Mutating a minibinder against an Enterobacteriaceae head decoration protein

The target, a head decoration protein or possibly one domain of it: MSFNDLIRASVVCYAADGILQDSLIKLDAGISTDLPVGAVVDEDGESAASTGSIAYVLVEPAKAGDKYLIVANPVMVVLNAEALETSLDHASVVATLLAKGYVFADYGTVALRTT

The starting minibinder, 87 residues long: STVNINGVWRKDGVQSALQIRLSRFELLSENALRARAEMIRYFADDSEELYNATVTIYRDGTVEVEASNMTDDAREALKDVLKRKVQ

In silico complex, binder last:
Amino acid sequence: MSFNDLIRASVVCYAADGILQDSLIKLDAGISTDLPVGAVVDEDGESAASTGSIAYVLVEPAKAGDKYLIVANPVMVVLNAEALETSLDHASVVATLLAKGYVFADYGTVALRTT
Amino acid sequence: STVNINGVWRKDGVQSALQIRLSRFELLSENALRARAEMIRYFADDSEELYNATVTIYRDGTVEVEASNMTDDAREALKDVLKRKVQ
């Protein structure tokens, strides 16, 4: 979210919900390992062991013992498939996340960036 | 309009999670915006802290916080989360 996004929010009198790009997830037990941004995790915040267990994608890093995670909100976030951190087959993970309502940028249509 | 911001903050190995709702925006200049901030801090022991503040957010990422009853840690957490989330 940019400063210009806040300026637009200050002058546009539309929906009361506002801008929300991520979700706060509370866990019953702290996670077992450090997790990077883009980590694909289950409902307990553990690295997903199967596509059927996929629940969240992290948008902030987490450390072992953490009980709170910041995860992507499917409606409000466009993901970079190359940035996902998973041991699972990437195509299968992307397909699962698409079925859950996530949106991806750069799936084969974006030219090389100059920056 | 309202803007909802979520983030985590860590100090001395202790995590807290912040839910921040910004409202009542006032554009001070092209480079500075003031808002009311309602913040809830959540801790691992299930305790919560609730704060209300006036924040001034600058285009350069600087954040100023005005509050009468906010702890130093809560003030630092609010500034840090806003600075990281507003780019």

At the starting site, the binder's strands lay against target strand residues Leu24, Tyr68 and Ile70, with salt bridges to target Asp22, Lys26, Glu60 and Asp66 around them. The binder also covered a hydrophobic patch at the target's N-terminus, made of Met1, Phe3, Leu6 and Ile7. All structures and binding effects here were computed, not measured. Each design was made from, and compared with, the best one so far, called the template.

With binder Thr2 to Val, the modelled complex seemed about as tightly bound. This loop residue lost its backbone hydrogen bond with target Gly18, while binder Phe25 gained contact with target Ala9, perhaps in compensation. The starting design remained the template.

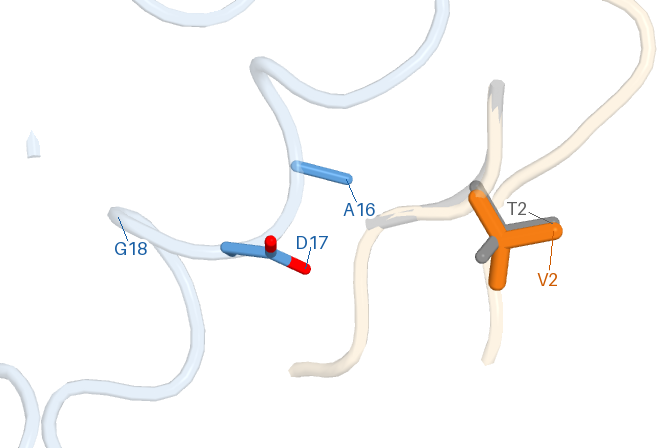
Thr2 to Val near target Ala16, Asp17 and Gly18, with the old side chain gray, the new one orange and target residues blue. The close-ups each come from a single predicted structure, whose polar contacts are dashed; the text follows the consensus of the predictions, so the two can differ.

The Ser1 to Phe plus Asn31 to Tyr design was predicted to show far weaker binding than the template. Binder Ser1 had hydrogen-bonded to the backbone of target Ala9 and Val12, and Asn31 had grazed target Phe3. The mutant could not be placed reliably, leaving the cause open.

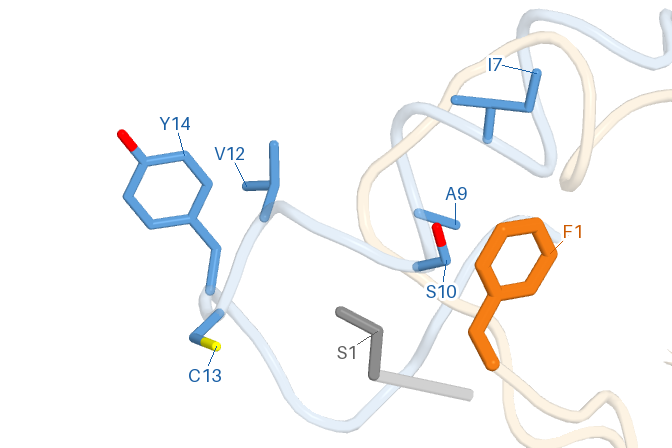
Ser1 to Phe, overlaid on the earlier pose, near target Ala9, Ser10 and Val12.

The interaction made by the Ala17 to Val design lost much of its predicted strength. Binder Ala17, on the second strand, had nestled against target Leu24 and Tyr68, and no dependable pose emerged with valine. Probably there was room for a methyl group but not a branched side chain.

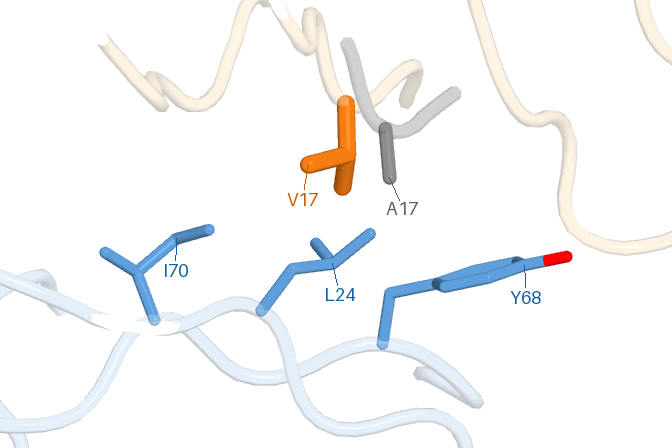
Ala17 to Val beside target Leu24, Tyr68 and Ile70.

Binding-wise, the Arg10 to Lys plus Tyr42 to Gln design was predicted to be impaired. Lys10 kept the salt bridge to target Asp66 but lost arginine's packing against target Lys63. Gln42 only brushed target Leu24 and Tyr68, where tyrosine had rested, and binder Gln15 lost its hydrogen bond to Asp66. Either mutation could have been responsible.

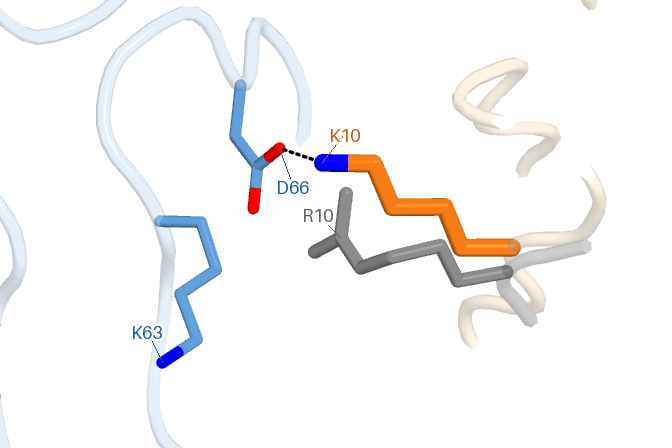
Arg10 to Lys beside target Lys63 and Asp66.

Changing Arg59 to Phe and Lys85 to Leu seemed to do little to computed binding. Arg59 had touched target Phe3 and hydrogen-bonded to target Asn4, while Lys85 had formed salt bridges with target Asp22 and Glu60. Neither replacement held a contact. The pose shifted and binder Asn6 gained a hydrogen bond to Asp22, possibly offsetting the losses. The template stayed.

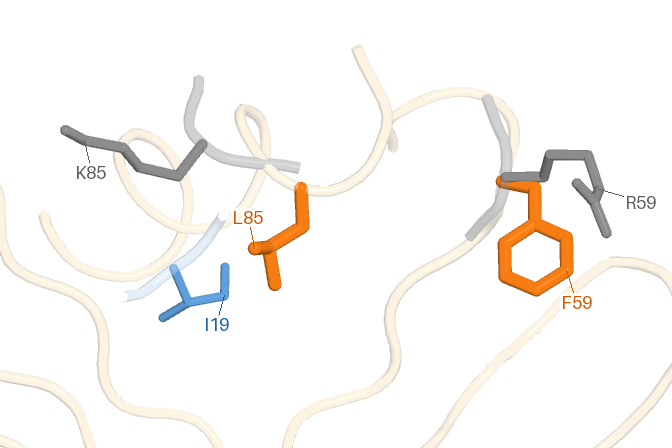
Arg59 to Phe and Lys85 to Leu, with target Ile19 and the old binder overlaid on the new pose.

The Gly7 to Ala plus Val8 to Leu design was expected to bind about as well as the template, and was not kept. Like glycine, Ala7 hardly reached target Glu60 and Ile70. Leu8 retained valine's contact with Ile70 and added packing against target Tyr68 and a backbone hydrogen bond to Glu60. Losses elsewhere, including binder Lys85's salt bridge to target Asp22, may have cancelled those gains.

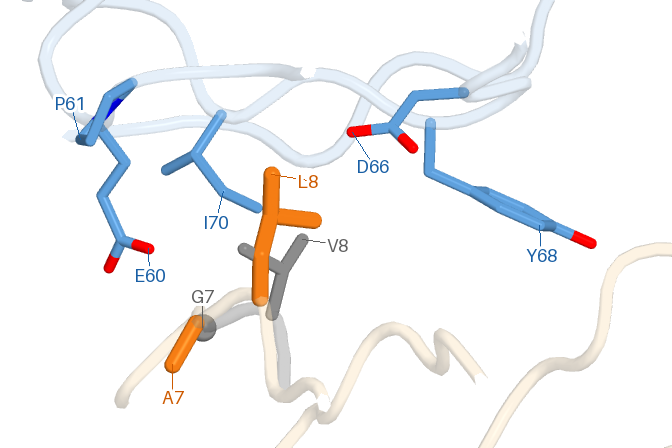
Val8 to Leu and Gly7 to Ala near target Glu60, Tyr68 and Ile70.

With Asn31 to Phe and Lys85 to Tyr, the modelled complex seemed far more loosely bound, and its geometry was uncertain. Asn31 had only skimmed target Phe3. Tyrosine could not reproduce Lys85's salt bridges to target Asp22 and Glu60, but neither could the earlier leucine, so lost charge alone was a poor explanation.

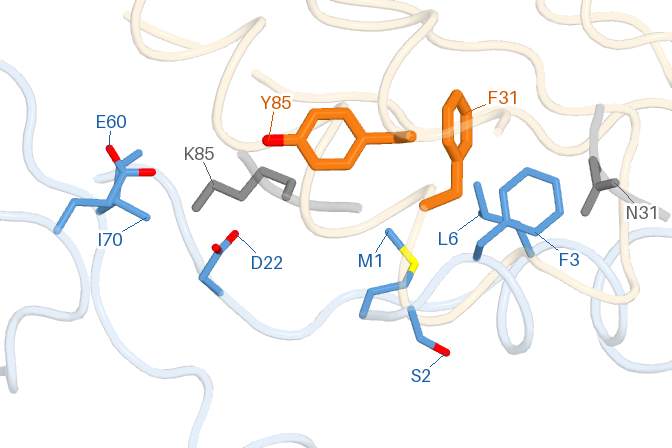
Lys85 to Tyr and Asn31 to Phe, overlaid on the earlier pose, with target Phe3, Asp22 and Glu60.

The Arg10 to Leu plus Leu33 to Phe design was predicted to show weaker binding than the template. Leucine lacked the charge that had paired Arg10 with target Asp66, and phenylalanine added bulk where Leu33 had met target Phe3, Leu6 and Ile7. Without a trustworthy pose, neither explanation could be checked.

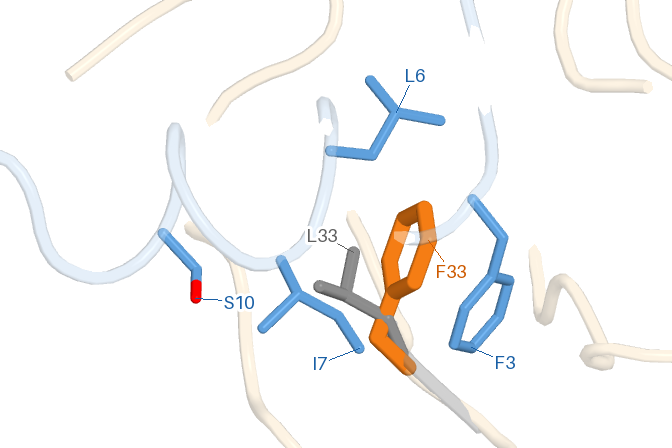
Leu33 to Phe near target Phe3, Leu6 and Ile7.

The interaction made by the Ala17 to Lys plus Tyr58 to Arg design weakened sharply in the prediction, and no clear pose was found. Tyr58 had scarcely met target Phe3, whereas Ala17 had sat against target Leu24 and Tyr68. Given the valine result, crowding at position 17 was the likelier cause.

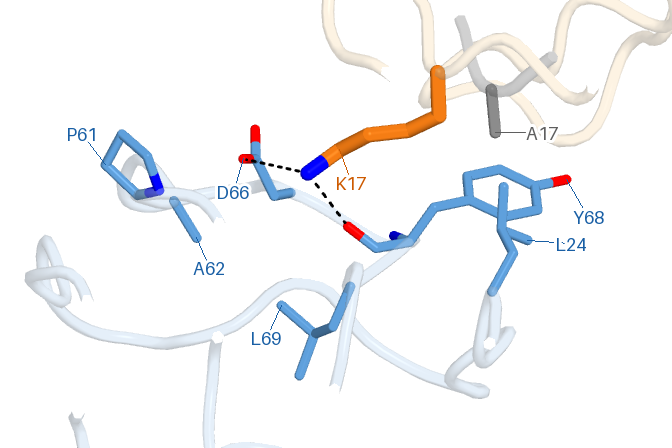
Ala17 to Lys near target Leu24, Asp66 and Tyr68.

In predicted binding, the Tyr42 to Lys design was improved, and it became the template. Tyrosine, on the fourth strand, had contacted target Leu24 and Tyr68, while lysine kept only Tyr68. Elsewhere, binder Val3 reached target Ile19 and binder Phe25 reached target Ala9. A flexible, positively charged side chain can lie favorably along an aromatic ring, which may explain the gain.

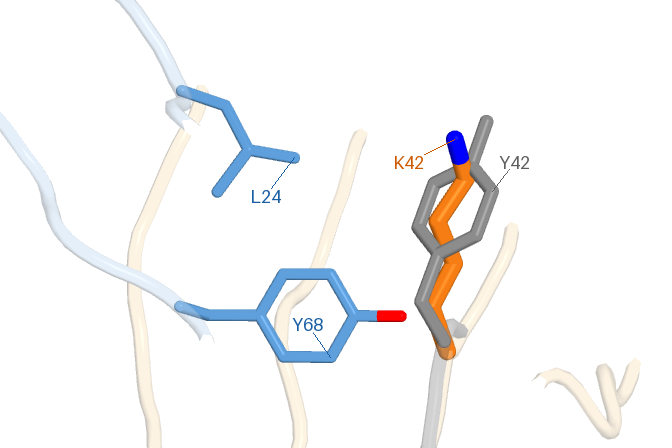
Tyr42 to Lys beside target Leu24 and Tyr68.

The Val3 to Ile mutation seemed to make no real difference to computed binding, and was not kept. Both side chains lay against target Met1 and Leu6, and isoleucine exchanged target Ile19 for Ala9, apparently an even hydrophobic trade.

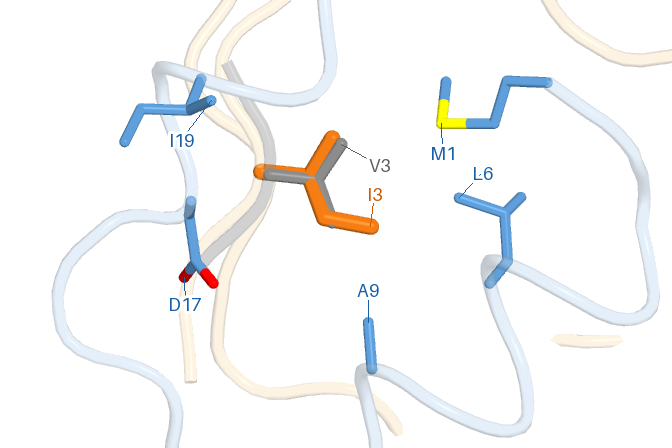
Val3 to Ile among target Met1, Leu6, Ala9 and Ile19.

The Glu30 to Phe plus Tyr58 to Val design was expected to bind far less tightly than the template. Both original residues had only grazed target Phe3, with Glu30 also near target Ile7, and the mutant had no reliable placement. Such faint contacts did not explain the drop.

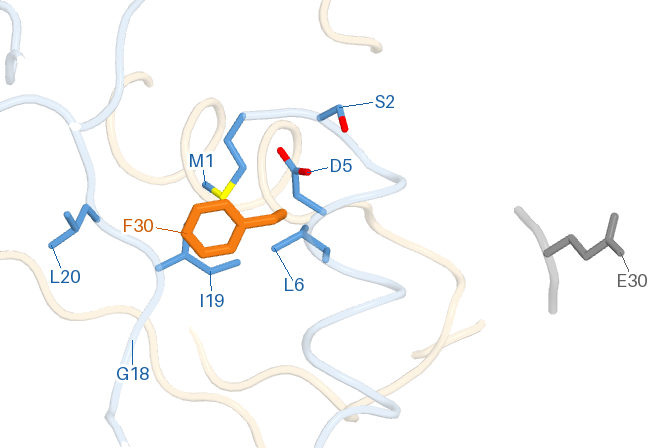
Glu30 to Phe, overlaid on the earlier pose, with target Met1, Leu6 and Ile19.

With Val3 to Phe and Val8 to Ala, the modelled complex seemed more tightly bound, and both entered the template. Binder Phe3 kept valine's contacts with target Met1, Leu6 and Ile19 and added Asp5 and Ala9. Ala8 stopped packing against target Glu60 but kept a backbone hydrogen bond to it and still touched target Ile70. Binder Asn4 also gained a backbone hydrogen bond with target Gln21. The ring may have filled the patch better, but neither mutation was tested alone.

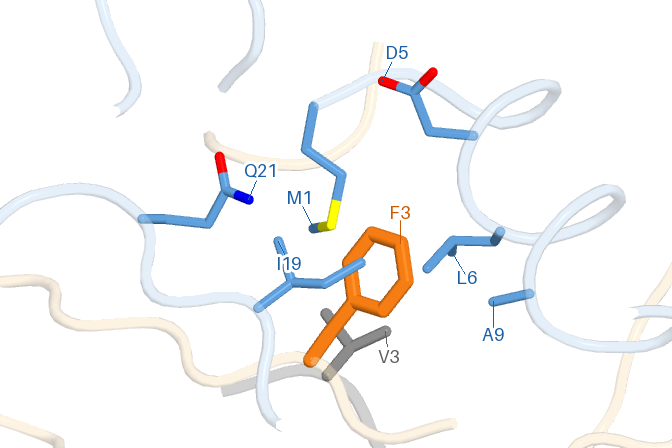
Val3 to Phe among target Met1, Asp5, Leu6, Ala9 and Ile19.

The Phe25 to Gln plus Arg59 to Tyr design was predicted to show far weaker binding than the template, with no credible pose. Phe25 had covered target Leu6, Ala9 and Ser10, and Arg59 had engaged target Phe3 and Asn4. Since an aromatic residue at 59 had been tolerated before, suspicion fell more on putting polar glutamine against a largely hydrophobic surface.

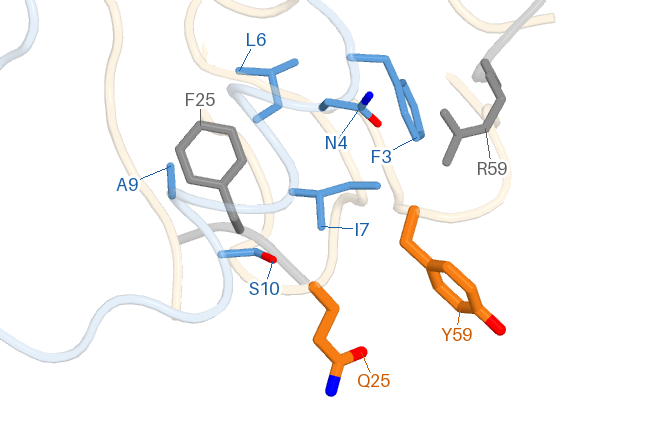
Phe25 to Gln and Arg59 to Tyr, overlaid on the earlier pose, with target Phe3, Asn4, Leu6 and Ala9.

The interaction made by the Ala8 to Leu plus Arg10 to Tyr design lost predicted strength against the template. Leu8 added contact with target Tyr68. Tyr10 still lay against target Lys63 but replaced the salt bridge to target Asp66 with a hydrogen bond and packing. Binder Thr2 and Asn4 lost backbone hydrogen bonds to target Ile19, and Asn4 another to target Gln21, suggesting a less well seated first strand.

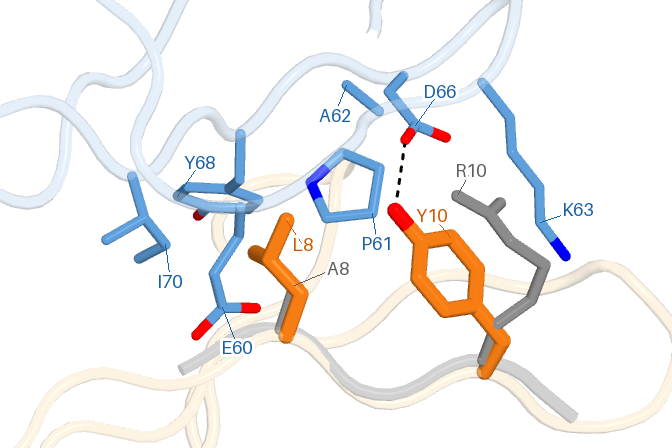
Ala8 to Leu and Arg10 to Tyr near target Glu60, Lys63, Asp66 and Tyr68.

Binding-wise, the Gly7 to Ser plus Leu33 to Trp design was computed to be improved, and it became the template. Ser7 hydrogen-bonded to target Glu60, which glycine had hardly reached. Trp33 gave up leucine's packing against target Phe3 and Leu6 and found no lasting partner. Binder Asn4 gained packing against target Gln21, while backbone bonds to target Ile19 disappeared. These mixed changes did not clearly explain the gain.

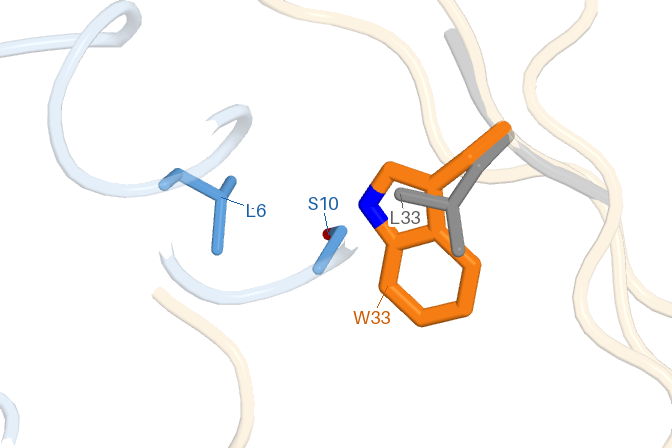
Leu33 to Trp, with target Leu6 and Ser10 and the old binder overlaid on the new pose.

Changing Ser7 to Ala and Arg59 to Glu seemed to leave predicted binding about the same, so neither was kept. Arg59 had by then only brushed target Asn4, and glutamate made no stable contact. Ala7 lost the hydrogen bond to target Glu60, suggesting that this bond was not essential to the previous gain.

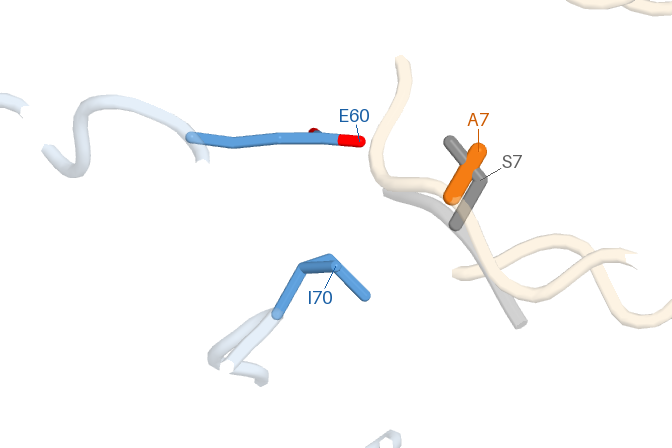
Ser7 to Ala beside target Glu60 and Ile70.

The Lys42 to Arg design was expected to bind about as well as the template, which stayed in place. Arginine made only glancing contact with target Tyr68, where lysine had packed. Their shared positive charge may therefore have mattered more than close packing, although neither formed a salt bridge with the target.

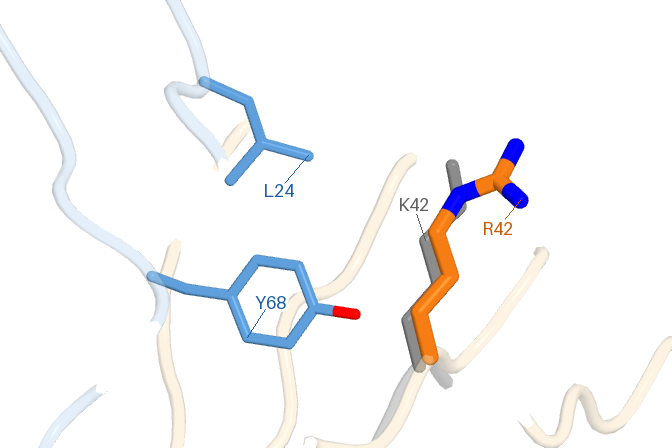
Lys42 to Arg beside target Leu24 and Tyr68.

The best design overall carried Val3 to Phe, Gly7 to Ser, Val8 to Ala, Leu33 to Trp and Tyr42 to Lys. It was predicted to bind far better than the start, with a confidently modelled interface.

Its sequence: STFNINSAWRKDGVQSALQIRLSRFELLSENAWRARAEMIRKFADDSEELYNATVTIYRDGTVEVEASNMTDDAREALKDVLKRKVQ

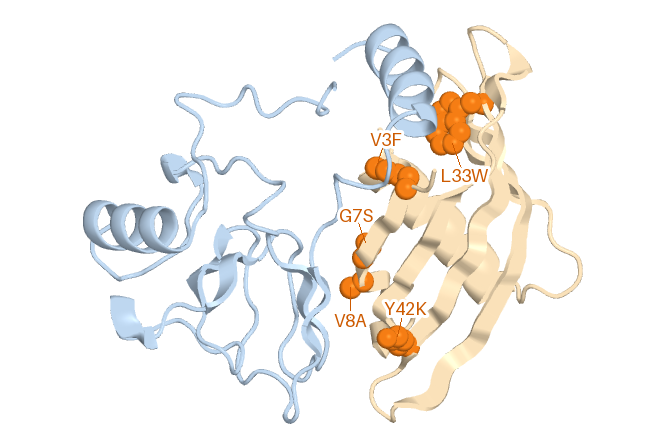
The final complex, with the target pale blue, the binder pale orange and side chains that differ from the start as orange spheres.

For this target, the predictions favored binder strands fitted closely over target Leu24 and Tyr68. That meant a small alanine at binder position 17, with Asn6 and Gln19 against Leu24, and Gln15 and the Phe43 backbone hydrogen-bonding to Tyr68. At position 42, lysine did better than tyrosine, and arginine did about as well as lysine. Near target Lys63 and Asp66, arginine appeared preferred at position 10: every design replacing it fared worse, though each carried a second mutation.

The predictions also favored two pairs of binder residues, an aromatic Phe3 with a small Ala8, and Ser7 with Trp33. Binder Phe3 ended up against target Leu20, and the early packing on the target's N-terminal patch did not persist. Binder Asp46, Arg84 and Lys85 complemented the charges of target Lys26, Glu60 and Asp22, although Lys85 was replaceable in one design. The clearest thing to avoid was extra bulk at position 17. Designs that put aromatics at loop positions 1, 30 or 31, or replaced Phe25 or Tyr58, also had far weaker predicted binding, but none of those mutations was tested alone.